# Design review: a minibinder against maltose O-acetyltransferase

The target is maltose O-acetyltransferase from Syntrophomonadaceae.

Target sequence: MFELLYDAISTWRVKQKLTSYGDNIRARNAGWLWLGENSEVHVGNNVLLERKVRISTGKNARIYIDDNSYIGDYSNILAVKEITIGKDCAISWHVCFMDTTSHSIGVKGEKPRTKIEPIRVEDHVWIGIRAVILKGVTVGQGAIIANNAVVTKDVPPFTMVAGNPAKVIKEDVIWE

Starting binder: GLTAAQQARFDKQMGEIDALMDEYSPVDNPASKLTPDEKARREKEFLPLVVAGLKQLIEDNPKAVRQFFAAR

The predicted pose of the binder on its target:
Amino acid sequence: MFELLYDAISTWRVKQKLTSYGDNIRARNAGWLWLGENSEVHVGNNVLLERKVRISTGKNARIYIDDNSYIGDYSNILAVKEITIGKDCAISWHVCFMDTTSHSIGVKGEKPRTKIEPIRVEDHVWIGIRAVILKGVTVGQGAIIANNAVVTKDVPPFTMVAGNPAKVIKEDVIWE
Amino acid sequence: GLTAAQQARFDKQMGEIDALMDEYSPVDNPASKLTPDEKARREKEFLPLVVAGLKQLIEDNPKAVRQFFAAR
């Protein structure tokens, strides 16, 4: 009883912080959203946020999580500009999304700068346990991100990538 | 349905649980300046306090809690 009520209150807390949400959402992450000024978080229908999922935004940032997608335990979404997760995505445990370098970086002889570029995950993407998706990456429709992959560049649709940095290891993949 | 007084009591006690959950956020709360030991202590304190708050909510508001479950 207390566990079910706690989960219901967790979902209620999350709904109070979302800019918009669809039907049948469930959020087991205790309402752990740390949102910057004027940021927006939009969640579609039938979205599940599992336990210990952390959502953090900078000022004016936007996060979209579309229909039938789930974010597995301990995953972390840090958006300074924009992170979009499409429909029917399976995001496993301990996945990290970060659309910024956080600190200014550069090469010797050039002016260092913080790089901030949106992340886009297309529809029907499976992201494996402990994968990291970095700034500016688009993960194409139907792609599979292997466990522990560090994705630094776009992933073509219907491919599987693995490793650090992630490389295509299979083409024409499907998953259910 | 609930009377206005019943709704007000439920809303007030829900707000208290909400504030408790914010106060006892996990170690990753970016606003926190607590040491690792202080964060660990707060995490251990959190569960009993939340359970006590949930118990009080159910005891004081049985009809409102049932409706809250049905509406979620």

All structures and binding changes here are computed, not measured, and reflect how a structure prediction model rates each variant's interface.

## Candidate 1: Asp28→Tyr and Val51→Arg

In the starting binder, Asp28 ends helix 1 and forms a salt bridge with target Arg54, while Val51 in helix 2 has no stable contact. Together, Asp28→Tyr and Val51→Arg are predicted to be advantageous, and this candidate becomes the baseline.

Tyr28 rests against target Trp32, and the new arginine grazes target Phe2. Binder Pro30 gains contact with target Arg54, and binder Met21 trades target Ala30 for Ile9. Aromatic packing may more than repay the lost salt bridge, but neither mutation is tested alone.

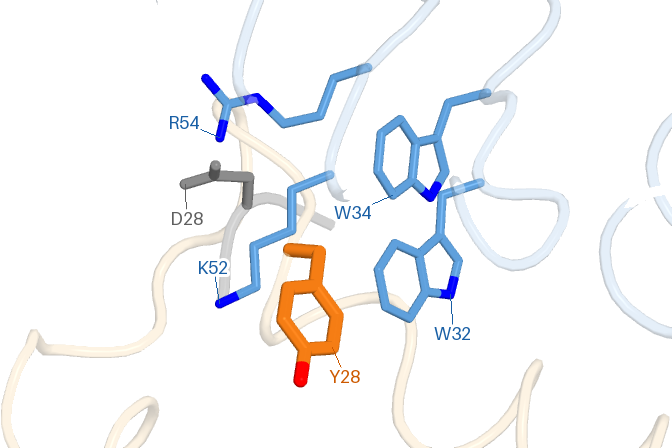
Asp28→Tyr with target Trp32, Trp34, Lys52 and Arg54, showing the old side chain in gray, the new one in orange and target residues in blue. These views use one predicted model apiece and draw its polar contacts as dashes; the text counts only contacts that most of the models share.

## Candidate 2: Met21→Trp

Met21, in binder helix 1, lies against target Tyr6, Ile9 and Arg13. With tryptophan here, predicted binding is greatly reduced.

The model cannot place this binder with confidence, so there are no new contacts to interpret. A flexible methionine probably fits among these helical side chains in a way that a broad, rigid indole cannot.

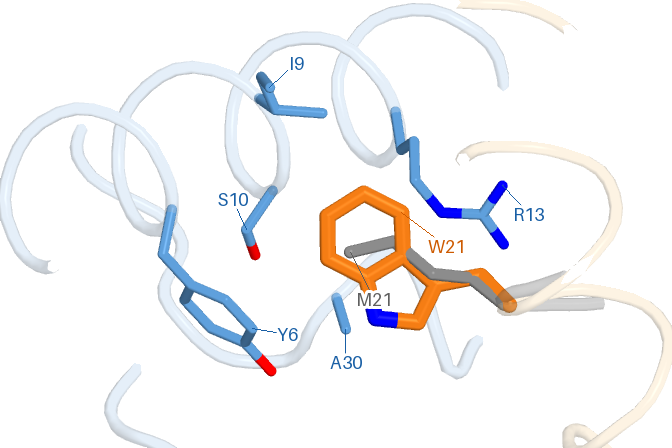
Met21→Trp with target Tyr6, Ile9, Ser10, Arg13 and Ala30.

## Candidate 3: Asp18→Tyr

Asp18→Tyr replaces a helix 1 residue that touches target Trp12 and holds target Arg13 through a salt bridge and a backbone hydrogen bond. The candidate comes out far behind in the prediction.

No reliable binding mode emerges. Tyrosine removes the negative charge facing the arginine and adds a large ring, and either change could account for the loss.

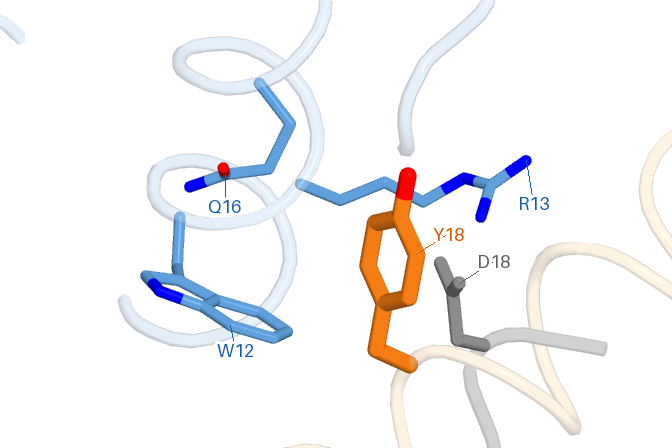
Asp18→Tyr beside target Trp12, Arg13 and Gln16.

## Candidate 4: Phe68→Met

From binder helix 3, Phe68 covers Leu5, Ala8, Ile9 and Trp12, a hydrophobic face of the target's N-terminal helix. Changing it to methionine is expected to reduce affinity sharply.

The binder's placement becomes uncertain. Since methionine is also nonpolar, the result suggests that this patch needs the breadth and rigidity of the ring as well as its hydrophobicity.

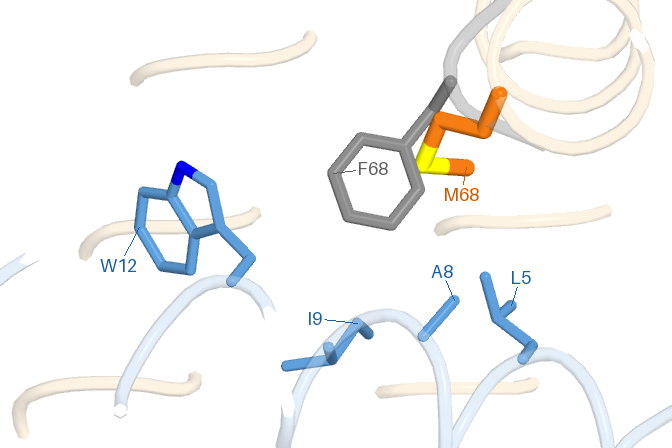
Phe68→Met laid onto the baseline pose, with target Leu5, Ala8, Ile9 and Trp12.

## Candidate 5: Phe68→Gly and Phe69→Ile

Two helix 3 neighbors change together: Phe68, on its hydrophobic patch, and Phe69, which touches target Met1, Leu4, Leu5 and Ala8. The pair is predicted to be severely damaging.

The model offers no trustworthy complex. Glycine removes the side chain and tends to destabilize helices, making it a plausible cause, although this candidate cannot separate its effect from that of isoleucine.

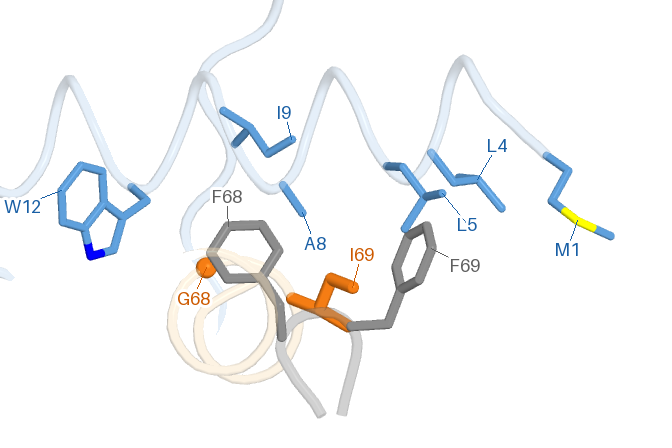
Phe68→Gly and Phe69→Ile with target Met1, Leu4, Leu5, Ala8, Ile9 and Trp12.

## Candidate 6: Phe68→Asn

Phe68→Asn puts a small amide where the binder's ring meets target Leu5, Ala8, Ile9 and Trp12. Predicted binding falls far below the baseline.

The bound arrangement is unresolved. Asparagine is probably too short to cover the patch, and burying its polar group would cost hydrogen bonds to water with little in return.

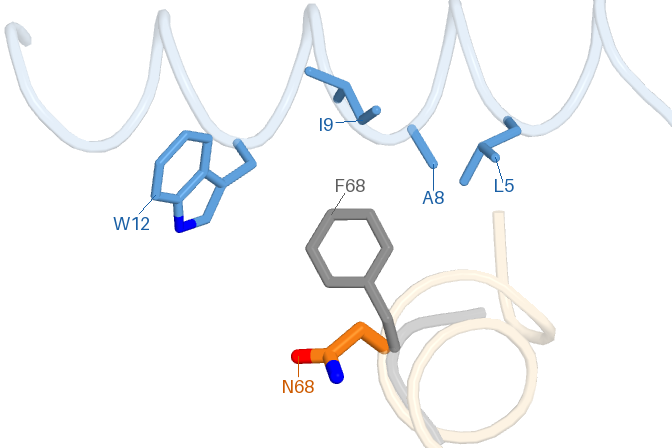
Phe68→Asn laid onto the baseline pose, with target Leu5, Ala8, Ile9 and Trp12.

## Candidate 7: Arg72→Asn

The binder's C-terminal residue, Arg72, touches target Ala8 and sits near another positive charge, target Arg26. Asparagine here is expected to enhance affinity, and the mutation joins the baseline.

Asn72 contacts target Ala8 and Trp12, and binder Ala71 gains a backbone hydrogen bond to target Lys15. In helix 1, Ile17 and Met21 stop packing against target Ile9, while Met21 regains target Ala30. Relief of charge repulsion likely lets the binder's tail settle against the target helix.

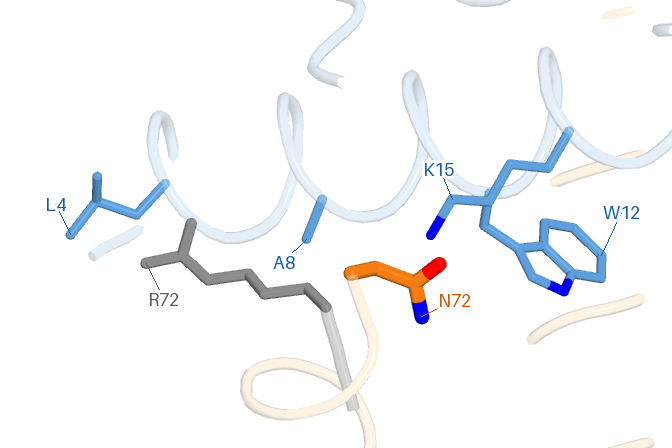
Arg72→Asn with target Leu4, Ala8, Trp12 and Lys15.

## Candidate 8: Leu57→Lys and Phe68→Tyr

Leu57→Lys adds a charge at a helix 2 position that only brushes target Leu5. Phe68→Tyr adds a hydroxyl to the ring covering target Leu5, Ala8, Ile9 and Trp12. In the prediction, the combination comes out far behind.

No dependable pose is found. Both mutations bring polar groups into apparently nonpolar surroundings, so either could be responsible.

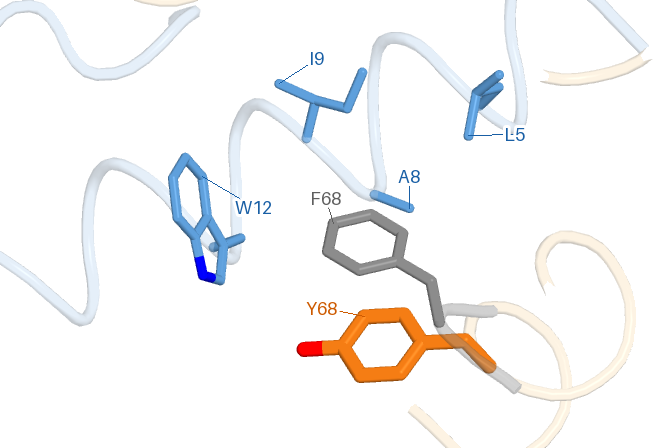
Phe68→Tyr laid onto the baseline pose, with target Leu5, Ala8, Ile9 and Trp12.

## Candidate 9: Leu54→Met

Leu54, in binder helix 2, nestles among target Phe2, Leu5 and Tyr6. Methionine is predicted to be tolerated, with no clear gain, so the baseline keeps leucine.

Met54 retains those partners and also reaches target Ile9. The site seems to accept either medium-sized hydrophobic side chain, with the extra reach perhaps offset by the cost of ordering a more flexible one.

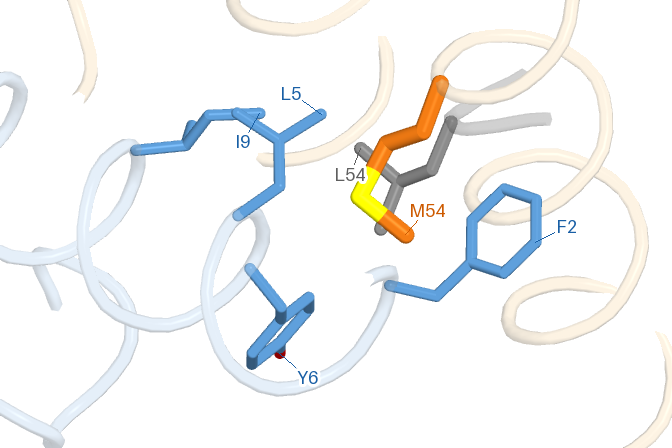
Leu54→Met among target Phe2, Leu5, Tyr6 and Ile9.

## Candidate 10: Phe69→Ile

Phe69→Ile now appears alone, replacing the helix 3 ring that touches target Met1, Leu4, Leu5 and Ala8. Predicted binding is improved, and the mutation is carried forward.

Ile69 contacts only target Leu4 and Leu5, but binder Leu57 and Val65 now also press against Leu5. The smaller side chain may let helices 2 and 3 close around that leucine. This also points to glycine as the problem in candidate 5, though the baseline differs.

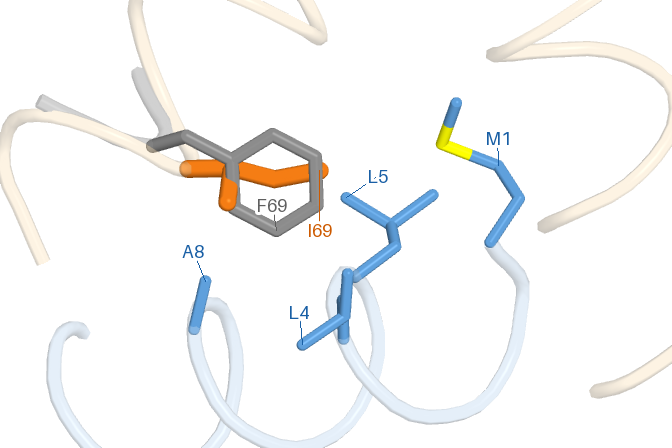
Phe69→Ile with target Met1, Leu4, Leu5 and Ala8.

## Candidate 11: Asp18→Glu and Phe68→Ile

Asp18→Glu lengthens the binder acid that meets target Trp12 and Arg13, while Phe68→Ile removes the ring spanning target Leu5, Ala8, Ile9 and Trp12. A large loss of affinity is expected.

The binder shifts. Glu18 hydrogen-bonds to target Tyr6 and pairs with the target's own Arg51, and Ile68 keeps only target Ile9 and Trp12. Binder Asp22 leaves target Arg13 for target Arg51 and Lys52, and binder Met21 also moves to that arginine. These new salt bridges apparently cannot replace the original fit, though which mutation drives the shift is unclear.

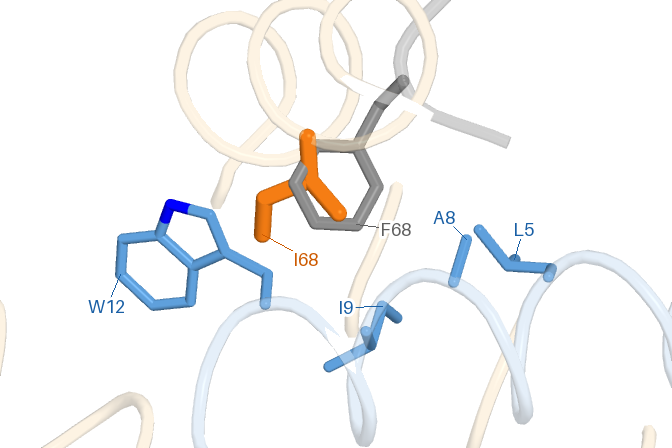
Phe68→Ile with target Leu5, Ala8, Ile9 and Trp12.

## Candidate 12: Asn29→Ile and Asn72→Met

Two binder loop asparagines become hydrophobic. In the current baseline, Asn29 leans on target Trp34, while Asn72 touches target Ala8, Thr11 and Trp12 and hydrogen-bonds to Lys15. The double mutation is predicted to be highly damaging.

The binder adopts a different pose in which neither new residue holds a lasting contact. The amides may help position these two regions, but their contributions cannot be separated.

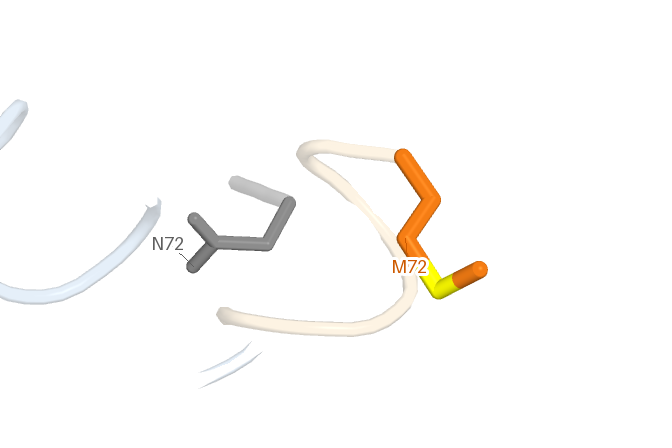
Asn72→Met with the baseline binder laid onto the candidate's pose, and no target residue near enough to draw.

## Candidate 13: Met14→Phe and Met21→Asp

In binder helix 1, Met14 contacts target Ile9 and Trp12, and Met21 contacts target Tyr6, Arg13 and Ala30. Replacing them with phenylalanine and aspartate, respectively, greatly reduces predicted binding.

Phe14 keeps the same partners. Asp21 forms a salt bridge with target Arg13 but gives up the other two. Binder Asp18 also loses its backbone hydrogen bond, and binder Leu54 and Leu57 lose target Tyr6 and Leu5, respectively. Lost nonpolar packing at position 21 is the likelier cause, although Phe14 may contribute.

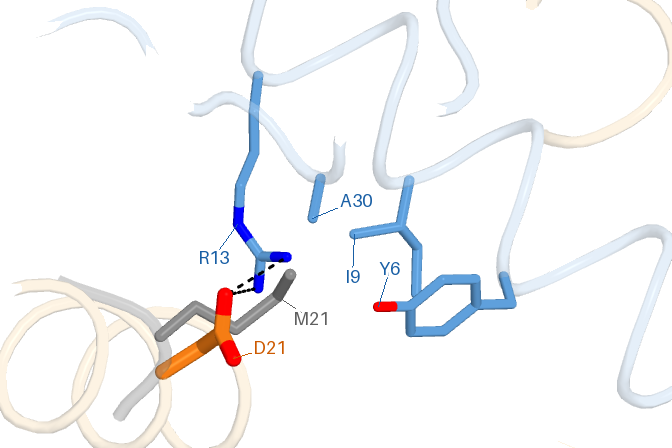
Met21→Asp with target Tyr6, Ile9, Arg13 and Ala30.

## Candidate 14: Ile17→Arg

Ile17, in binder helix 1, makes only glancing contact with target Ile9. The arginine variant comes out far behind the baseline in the prediction.

The model gives no convincing placement, and so light a contact does not explain the loss. A long, charged side chain may disturb the binder's own core or the adjacent hydrophobic interface.

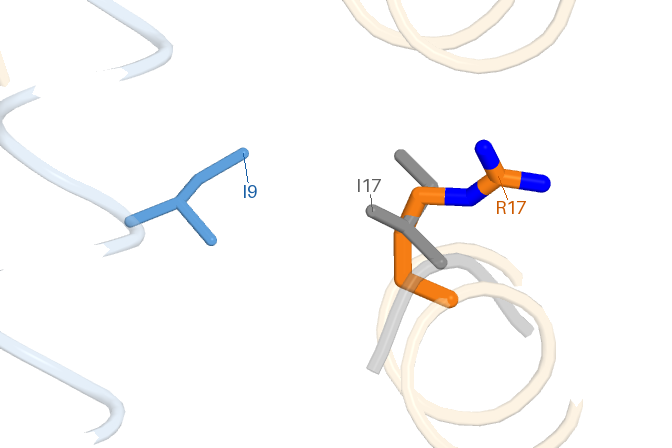
Ile17→Arg laid onto the baseline pose, beside target Ile9.

## Candidate 15: Asp22→Tyr and Phe68→Asp

Asp22→Tyr removes a salt bridge between binder helix 1 and target Arg13, and Phe68→Asp puts an acid opposite target Leu5, Ala8, Ile9 and Trp12. Together they are expected to reduce affinity severely.

The complex is too uncertain to yield contacts. A charge on that nonpolar patch is probably costly, consistent with the other Phe68 replacements, so little can be concluded about position 22.

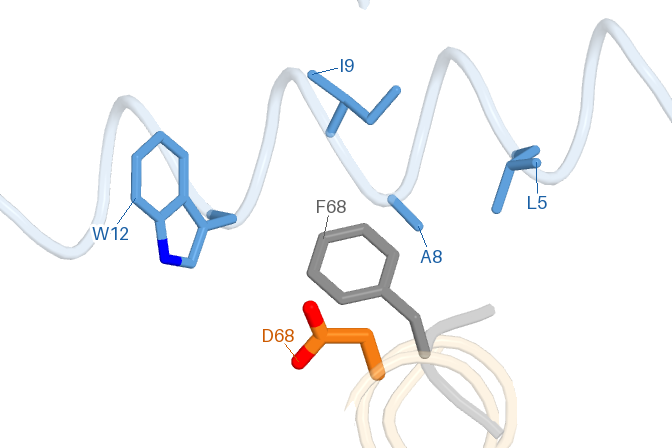
Phe68→Asp with target Leu5, Ala8, Ile9 and Trp12.

## Candidate 16: Met21→Gln and Ser25→Phe

Met21→Gln makes the binder residue facing target Tyr6, Arg13 and Ala30 polar. One turn along helix 1, Ser25→Phe replaces a residue that hydrogen-bonds to target Trp34. Predicted binding drops steeply.

Gln21 retains only target Arg13, and Phe25 lies against target Gly31 without the hydrogen bond. Glutamine is close to methionine in length, which hints that hydrophobicity matters here, but the change at position 25 could equally be responsible.

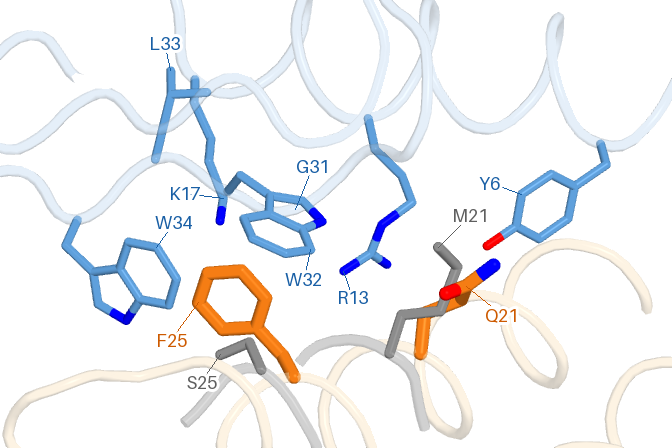
Met21→Gln and Ser25→Phe with target Tyr6, Arg13, Lys17, Gly31, Trp32, Leu33 and Trp34.

## Candidate 17: Ile69→Val

Ile69→Val trims a carbon from the helix 3 side chain resting on target Leu4 and Leu5. Predicted binding is essentially unchanged, and isoleucine stays.

Val69 keeps both leucines and also touches target Ala8. A compact, branched hydrophobic residue of either size appears sufficient.

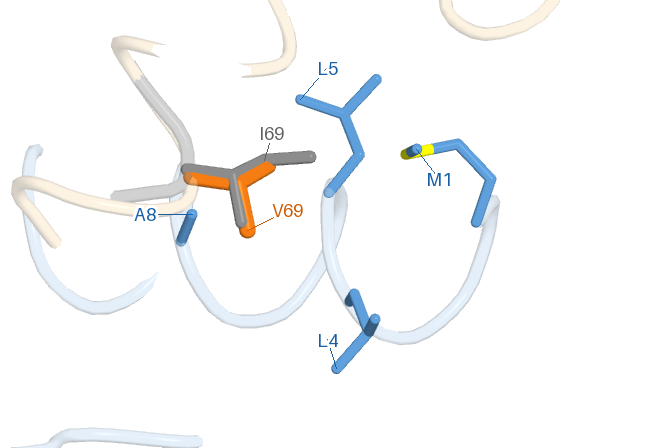
Ile69→Val with target Met1, Leu4, Leu5 and Ala8.

## Candidate 18: Asn72→His

Binder Asn72 sits against target Ala8, Thr11 and Trp12 and hydrogen-bonds to Lys15. Histidine comes out about level in the prediction, leaving the baseline as it is.

His72 loses target Thr11 but preserves the other contacts, including the hydrogen bond. Being polar and mostly uncharged at neutral pH, it can plausibly do the same job as asparagine.

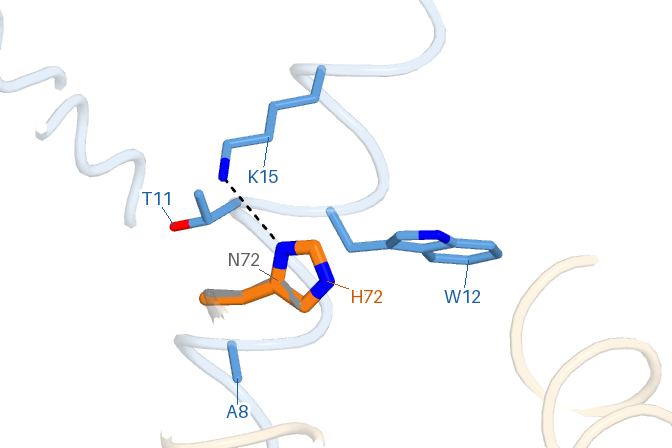
Asn72→His with target Ala8, Thr11, Trp12 and Lys15.

## The resulting design

Candidate 10 is the best design overall, carrying Asp28→Tyr, Val51→Arg, Phe69→Ile and Arg72→Asn. Its predicted binding is far better than that of the starting binder, and its interface is modelled with confidence.

Final binder: GLTAAQQARFDKQMGEIDALMDEYSPVYNPASKLTPDEKARREKEFLPLVRAGLKQLIEDNPKAVRQFIAAN

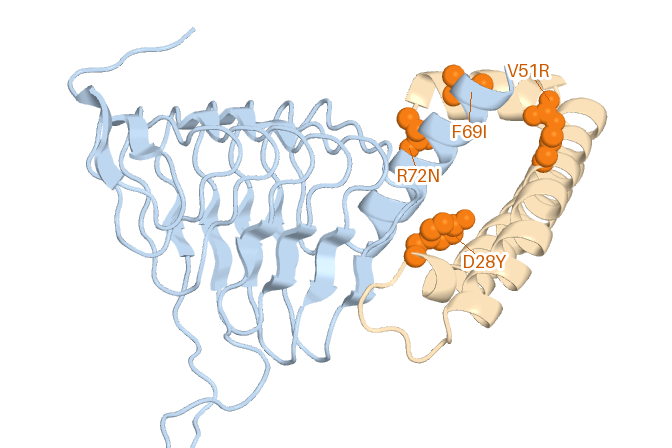
The final complex, with the target in pale blue, the binder in pale orange and the side chains that differ from the start as orange spheres.

## What this target wants from a binder

The predictions favor close hydrophobic coverage of the target's N-terminal helix, especially Phe2, Leu5, Tyr6, Ala8, Ile9 and Trp12. Phenylalanine at binder position 68 is the clearest preference: every candidate replacing it falls far behind, although only methionine and asparagine are tested alone. Position 69 does better with isoleucine than with phenylalanine, and valine serves about as well. Position 54 accepts leucine or methionine. Binder Met14, Leu57, Ile58 and Val65 complete this surface.

Around target Arg13, the favored arrangement is binder Asp18 and Asp22 supplying negative charge, with a flexible, nonpolar Met21 between them. The evidence is firmer for positions 18 and 21, where mutations are tested singly. Binder Ser25, Tyr28, Asn29 and Pro30 gather around target Trp34, with Tyr28 also reaching Trp32, though their individual contributions remain unresolved. At position 72, the predictions favor a neutral polar residue that can hydrogen-bond to target Lys15.

The predictions argue against bulky aromatics at binder positions 18 and 21, arginine at 17 or 72, and probably polar replacements for Met21. They also caution against judging a position by its contacts alone: Ile17 hardly meets the target yet is sensitive to mutation, while Ile69 touches less of it than phenylalanine does and still improves predicted binding.